User: What surface does this nanobody cover on its target, a bacterial HTH OST-type domain-containing protein?

Target sequence: MRKESIPVDLDIVNDIIKELFNKKDVIRTSDIIRQYCGGFYSNKGISAFRSFNAQFGKLLKRNEEFLGIHEVRAGVSEKDDLDHPTTTSEWEGSVS

Starting nanobody: QVKLQESGGGLVQPGESLTLSCAVSVRLDSLEDVGWYRQAPGKQREMVASIDGPGNTDYLDSVKGRFTVSRDNTKNTVKLQMNSLKPEDTAIYYCNAFEIEGATFNNYWGQGTQVTVSS

Predicted starting complex, target first:
């Protein structure tokens, strides 16, 4: 019955990814989310963000060619911005 | 465009089981994932269980080992088997479908089915 849509600006995401690669050779989905959204939270911190984080990761994977990245690790343990345990994926740049 | 219809909710006693079912109007393999959320009065909606295209599942920690999500791609249905129900599981349960259209996240929701676990 209901449809909820959240557009993501891939040009902004691309700019964030380029900026992150200036500092690191390997970047995380959580790093991108922090810059895009202003924070990174697990469901134990803010439950609405658990689905968004996973959805964002799937968006990155579907757009690897446009974003110039490829996934190198999944299920990497880390903590969210409220110090709750969670997981993320890691990416490297793809040379065209 | 994606329509979802839940069934199977009801009133049960603690320790009993229920099976929720969701009919989906499109092929399940056209979706990134499908699953179940719940919302109790005065609380935020929370993910309970999800299953993606390859069959990977994810669960809310408090339901792991008690709830099982499954799907039937031939019938375009998603099910949630809920065992060992507790009063804390009382909520409206919503079927959800997620797709990525271009760079837009689309989430589709059913009307919900009430699950009540009494004392």
């Amino acid at each position: 019955m209901r449809k909820e849509s959240i557009p993501v600006d891939l040009d902004i995401v691309n700019d964030i990814i380029k900026e992150l690669f200036n500092k690191k050779d390997v970047i995380r989905t959580s790093d991108i989310i922090r810059q895009y959204c202003g924070g990174f939270y697990s469901n134990k911190g803010i439950s609405a963000f658990r689905s968004f984080n996973a959805q964002f990761g799937k968006l990155l994977k579907r757009n690897e060619e446009f974003l110039g990245i490829h996934e190198v690790r999944a299920g990497v343990s880390e903590k969210d911005d409220l110090d709750h345990p969670t997981t993320t994926s890691e990416w490297e740049g793809s040379v065209s | 465009q994606v329509k979802l219809q839940e069934s199977g909710g009801g009133l049960v006693q603690p320790g009993e089981s229920l099976t929720l079912s969701c009919a989906v109007s499109v092929r399940l393999d056209s979706l990134e994932d499908v699953g179940w959320y719940r919302q109790a009065p005065g609380k935020q909606r929370e993910m309970v269980a999800s299953i993606d295209g390859p069959g990977n599942t994810d669960y809310l920690d408090s339901v792991k080992g008690r709830f099982t999500v499954s799907r039937d791609n031939t019938k375009n249905t998603v099910k949630l088997q809920m065992n060992s129900l507790k009063p804390e599981d009382t909520a409206i349960y919503y079927c959800n479908a997620f797709e990525i259209e271009g760079a837009t996240f689309n989430n589709y929701w059913g009307q919900g089915t009430q699950v009540t676990v009494s004392s």

Advisor: It covers the target's N-terminal strand, Arg2 to Val8, a loop carrying Arg50, and the helical surface from Phe52 to Arg62. The binder's CDR3 pairs with the strand backbone to backbone and lays side chains against the helix, while acidic CDR1 residues meet target Lys58 and Arg62. Numbering runs sequentially along each chain, without an antibody scheme. All structures and outcomes here are computed, and none is an assay result.

User: The first step is Phe98→Ala in the binder's CDR3, where the ring rests against target Gln55. What happens?

Advisor: The design is predicted to bind worse, so the starting design remains the parent sequence. Alanine only grazes Gln55, and binder Tyr37 loses its hydrogen bond to target Ser51. A methyl group probably leaves the ring's space unfilled.

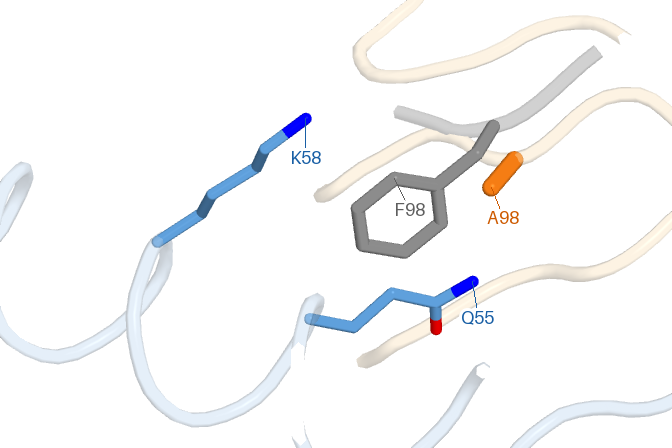
Phe98→Ala beside target Gln55 and Lys58, with the old side chain gray, the new one orange and target residues blue. Dashes in these pictures mark polar contacts in a single prediction; the text goes by what most predictions agree on, which may be fewer bonds.

User: What about Tyr59→Arg in CDR2? The tyrosine just brushes target Arg50.

Advisor: Predicted binding is about the same, and tyrosine stays. Arginine makes equally faint contact with Arg50, probably too peripheral for its charge to matter.

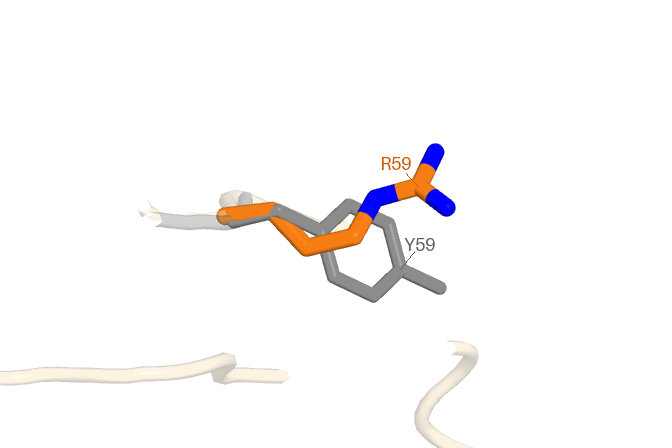
Tyr59→Arg, with no target residue near enough to show.

User: Binder Phe105 in CDR3 forms a backbone hydrogen bond with target Ile6 and nestles among Ile6, Val8, Phe52, Gln55, Phe56 and Leu59. How does Phe105→Pro fare?

Advisor: It is predicted to bind far worse and is dropped. The binder has no reliable placement on the target. Proline lacks both a large ring for this hydrophobic pocket and a backbone NH for strand pairing, and either loss could contribute.

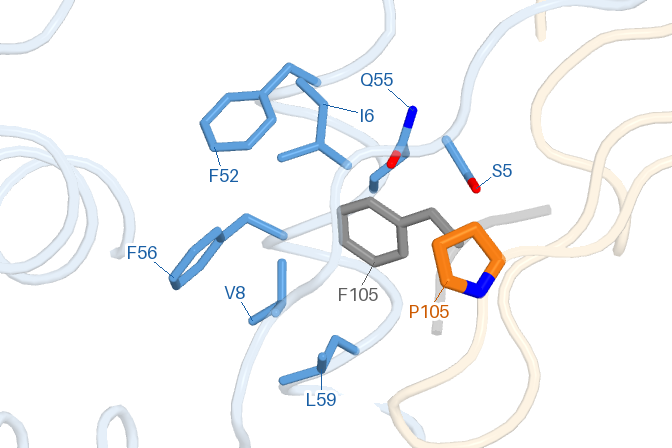
Phe105→Pro with target Ile6, Val8, Phe52, Gln55, Phe56 and Leu59.

User: And Phe98→Gly, at the ring that leans on target Gln55?

Advisor: This variant is predicted to bind worse, so phenylalanine is kept. Glycine makes no lasting contact, and binder Ile100 comes away from target Leu59. As with alanine, the missing bulk seems to matter, perhaps because it also supports the loop.

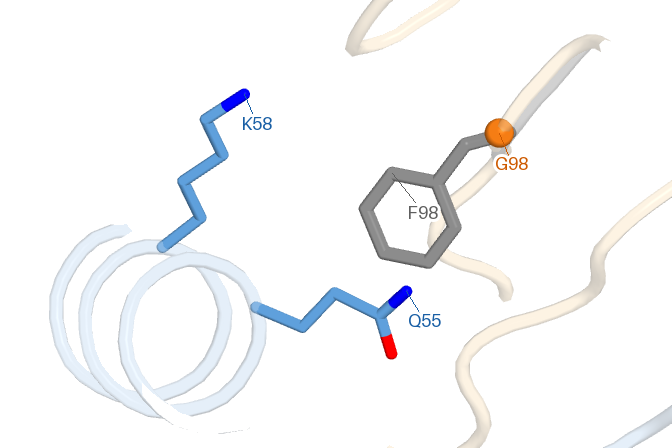
Phe98→Gly near target Gln55 and Lys58.

User: Binder Tyr108 in CDR3 lies against target Lys3. What does Tyr108→Arg do?

Advisor: It leaves predicted binding essentially unchanged and is not carried forward. Arginine still lies against Lys3, despite their like charges. Elsewhere, binder Asp58 loses its salt bridge to target Arg50, while binder Asp33 and Ser50 gain contacts with that loop. These shifts may offset one another.

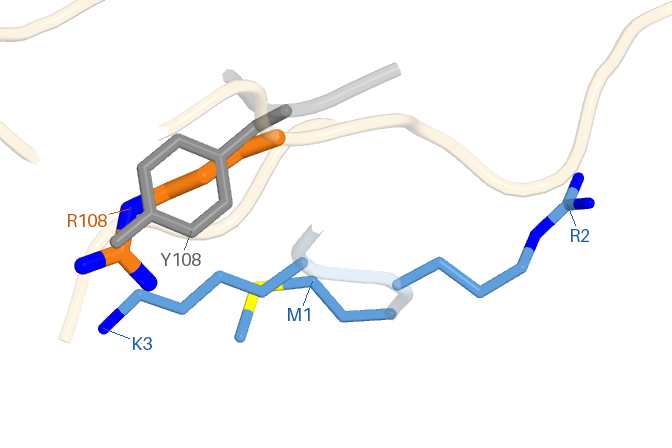
Tyr108→Arg beside target Met1, Arg2 and Lys3.

User: How about Thr104→Tyr in CDR3, where threonine sits against target Ser5 and Pro7?

Advisor: The prediction is worse binding, and threonine remains. Tyrosine touches Pro7 but no longer Ser5. Binder Phe105 also loses its packing with target Ile6, and binder Asn107 its hydrogen bond to target Gln55. A compact, beta-branched residue probably suits the paired strands better than a bulky ring.

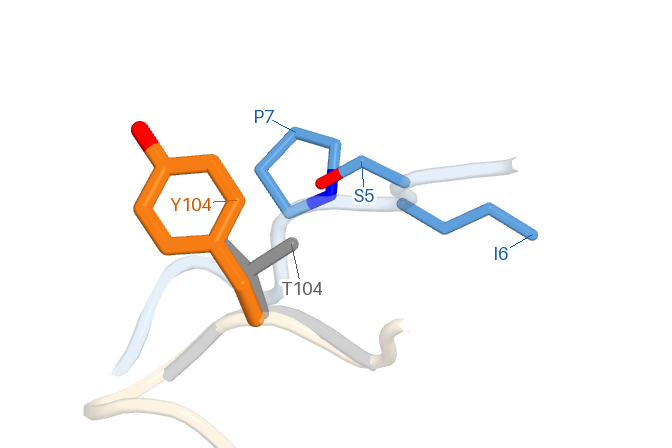
Thr104→Tyr alongside target Ser5, Ile6 and Pro7.

User: What comes of Tyr59→Ile, replacing the tyrosine that skims target Arg50?

Advisor: No real change in binding is predicted, and the parent sequence stands. Isoleucine has no consistent contact with the target. Together with the arginine result, this suggests that the position contributes little.

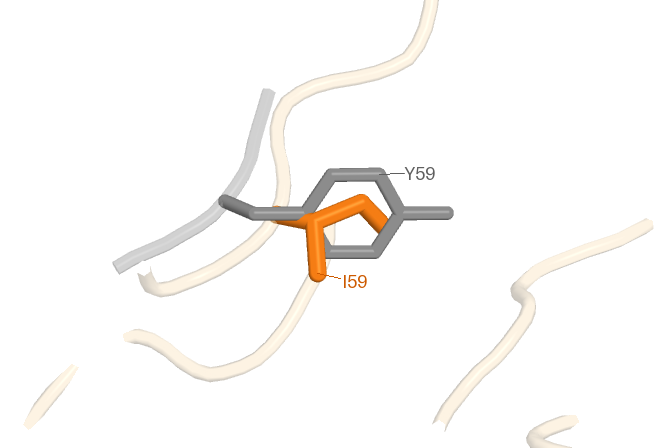
Tyr59→Ile, with no target residue within drawing range.

User: Binder Ala103 in CDR3 pairs its backbone with target Val8 and touches Leu10. What is the effect of Ala103→Val?

Advisor: Valine is predicted to bind worse and is set aside. It keeps both interactions and adds packing against Val8, so the contacts do not explain the decline. A branched side chain may strain the loop here.

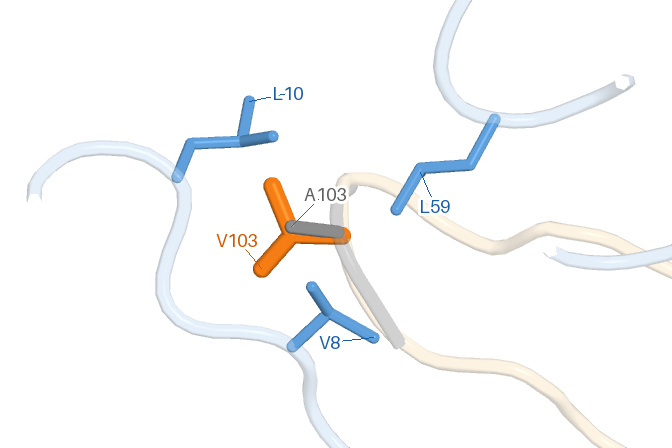
Ala103→Val near target Val8, Leu10 and Leu59.

User: What about Tyr108→Asp, where the ring contacts target Lys3?

Advisor: Predicted binding holds level, so the substitution is not adopted. Aspartate touches Lys3 without forming a salt bridge, though binder Glu99 gains one with target Arg62. Since either charge is tolerated, position 108 is probably fairly exposed to water.

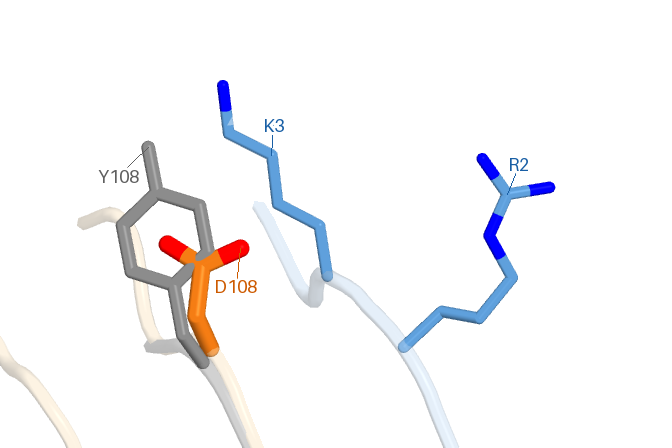
Tyr108→Asp beside target Arg2 and Lys3.

User: Binder Asn107 in CDR3 pairs its backbone with target Glu4 and hydrogen-bonds to Gln55. How does Asn107→Asp turn out?

Advisor: It is predicted to bind better and becomes the parent sequence. Aspartate keeps the backbone pairing and trades the Gln55 bond for a salt bridge with target Arg50. That arginine gives up its contacts with binder Asp58 and Met47 and gains a hydrogen bond with binder Tyr37, while binder Asp33 and Ser50 meet target Phe49. The likely benefit is a negative charge beside Arg50 with almost no change in side-chain shape.

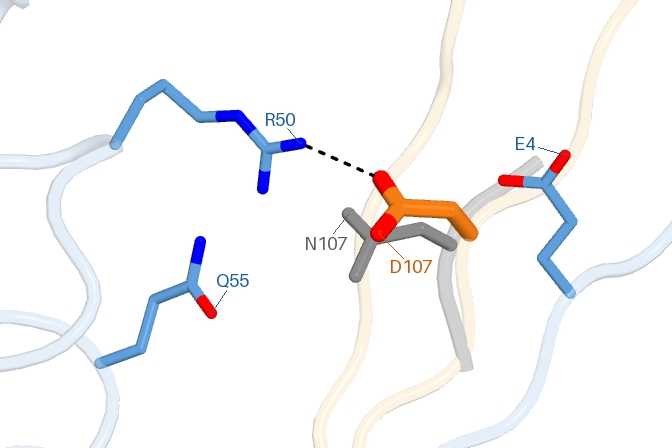
Asn107→Asp with target Glu4, Arg50 and Gln55.

User: In CDR3, binder Ile100 rests on target Lys58, Leu59 and Arg62. What follows from Ile100→Gln?

Advisor: Far worse binding is predicted, and isoleucine stays. Glutamine hydrogen-bonds to Gln55 and Arg62, but the nonpolar packing disappears, as does the salt bridge from binder Asp33 to Lys58. Leu59 and the carbon stems of lysine and arginine offer a greasy surface, which probably favors a hydrophobic partner.

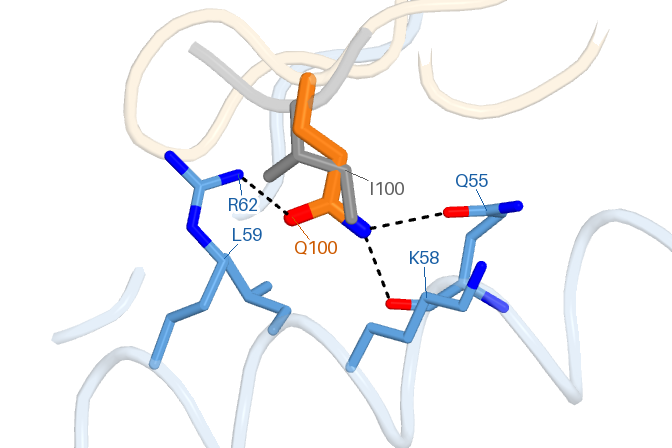
Ile100→Gln against target Gln55, Lys58, Leu59 and Arg62.

User: Binder Glu32 in CDR1 forms a salt bridge with target Arg62. What does Glu32→Asp give?

Advisor: The design is predicted to bind better, so Asp32 joins Asp107 in the parent sequence. Aspartate forms salt bridges with both Lys58 and Arg62, suggesting that the shorter side chain places its charge well between them. Contacts at the target's loop also shift: binder Tyr37 replaces Asp33 and Ser50 against Phe49, and binder Met47 gains a backbone hydrogen bond with target Ala48.

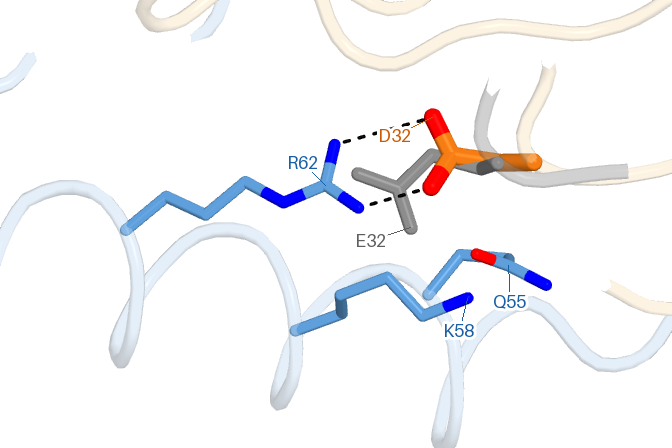
Glu32→Asp near target Gln55, Lys58 and Arg62.

User: Binder Ile100 now touches target Gln55, Lys58 and Leu59, with its backbone bonded to Arg62. How does Ile100→Gln do in this setting?

Advisor: Again it is predicted to bind far worse and is discarded. Glutamine bonds to Gln55 and Arg62 and this time still touches Leu59, but binder Phe98 and Tyr37 lose packing against the target's loop. New hydrogen bonds apparently do not repay the cost of putting a polar amide on this patch.

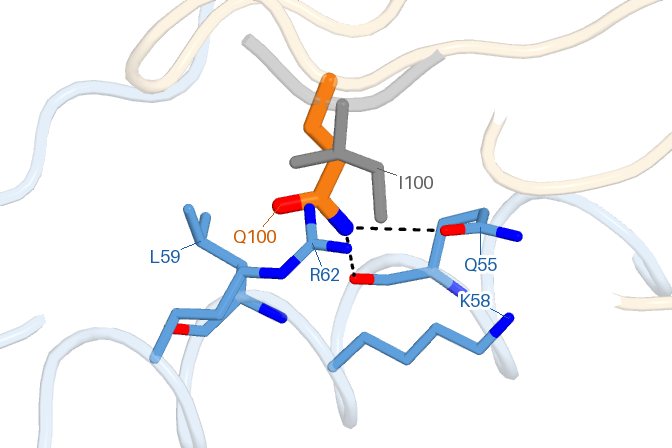
Ile100→Gln in the Asp32 background, with target Gln55, Lys58, Leu59 and Arg62.

User: And Asp29→Ile in CDR1, where the aspartate has no persistent contact with the target?

Advisor: The prediction scarcely moves, and aspartate is retained. Isoleucine does not engage the target either, which likely explains why such a different side chain is tolerated.

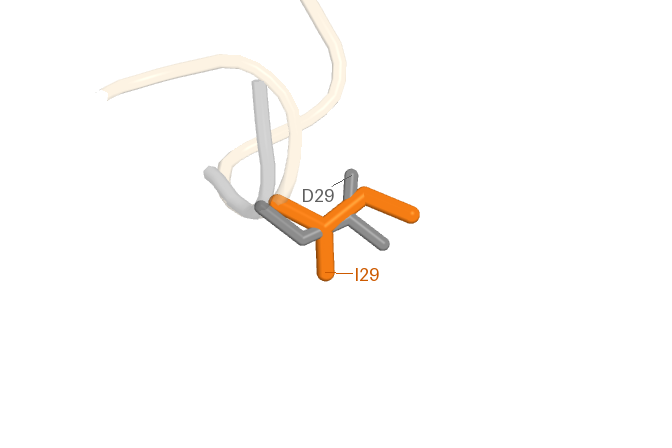
Asp29→Ile, with no target residue close enough to appear.

User: Binder Asn106 in CDR3 touches target Lys3 and hydrogen-bonds to Ser5. What happens with Asn106→Tyr?

Advisor: It is predicted to bind worse, leaving the parent sequence as it is. Tyrosine lies against Lys3 and Ser5, but the hydrogen bond is gone. This polar face of the strand seems to prefer a small hydrogen-bonding partner.

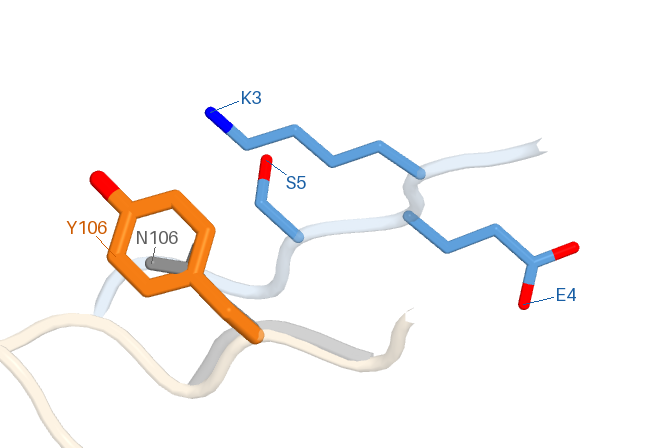
Asn106→Tyr along target Lys3, Glu4 and Ser5.

User: What about Ala103→Leu, at the alanine that pairs with target Val8 and contacts Leu10?

Advisor: Leucine is predicted to bind far worse, so alanine remains. Both local interactions survive, but hydrogen bonds vanish elsewhere, from binder Gly102 to target Asn63, binder Asn96 to target Arg50, and binder Met47 to target Ala48. Taken with valine, this suggests that there is little room here, and that extra bulk may push the loop out of place.

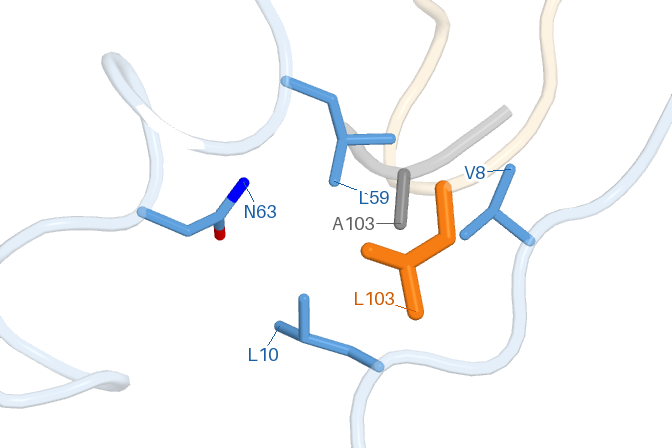
Ala103→Leu among target Val8, Leu10, Leu59 and Asn63.

User: Binder Phe98 now lies against both target Arg50 and Gln55. How does Phe98→Met compare?

Advisor: Worse binding is predicted, and the ring is kept. Methionine reaches Gln55 but not Arg50, and binder Met47 loses its backbone bond to target Ala48. With alanine and glycine also falling short, the broad, flat ring appears to fill this space best, and it may stack against the arginine.

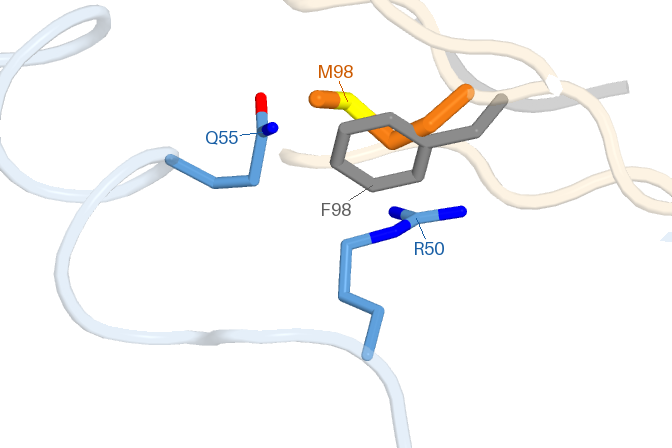
Phe98→Met beside target Arg50 and Gln55.

User: What of Phe105→Ala? The phenylalanine still pairs with target Ile6 and fills the pocket between strand and helix.

Advisor: The variant is predicted to bind far worse and is not kept. The binder adopts a different pose, with alanine against target Gly57. Unlike proline, alanine retains its backbone NH, so the ring itself probably anchors the original arrangement.

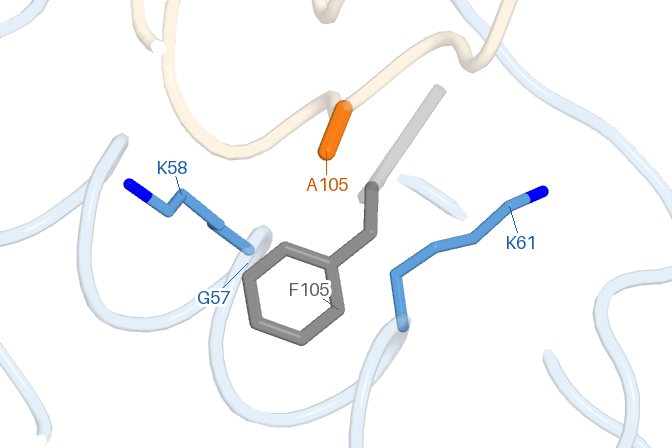
Phe105→Ala, with the old binder laid onto the new pose near target Gly57, Lys58 and Lys61.

User: Which design comes out best overall?

Advisor: The one carrying Glu32→Asp/Asn107→Asp. It is predicted to bind far better than the starting nanobody, and its interface is modelled with confidence.

Final nanobody: QVKLQESGGGLVQPGESLTLSCAVSVRLDSLDDVGWYRQAPGKQREMVASIDGPGNTDYLDSVKGRFTVSRDNTKNTVKLQMNSLKPEDTAIYYCNAFEIEGATFNDYWGQGTQVTVSS

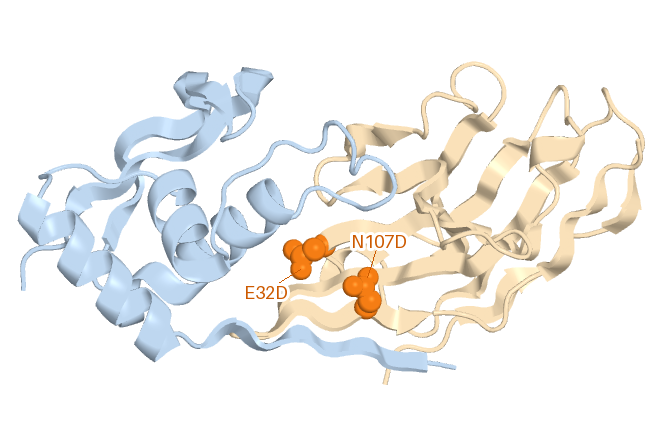
The whole final complex, with the target pale blue, the binder pale orange and the side chains of Glu32→Asp/Asn107→Asp as orange spheres.

User: So what does this target want from a binder?

Advisor: The predictions favor a CDR3 that pairs with the target's N-terminal strand and holds nonpolar side chains against its helix. Binder Phe105 supplies a large aromatic ring for the pocket lined by target Ile6, Val8, Phe52, Phe56 and Leu59. Binder Ile100 gives hydrophobic cover to target Leu59 and its neighbors, and binder Phe98 sets a ring against target Arg50 and Gln55. Along the strand, the binder does best with compact residues: alanine at 103, threonine at 104 and a hydrogen-bonding asparagine at 106.

Around this core, the predictions favor short acidic side chains facing the target's positive charges, with binder Asp107 at Arg50 and binder Asp32 at Lys58 and Arg62. Binder positions 29, 59 and 108 tolerate the substitutions tried. The changes predicted to weaken binding, and so to avoid, are removing the ring at 98 or 105, placing a polar amide at 100, and adding bulk at 103, 104 or 106.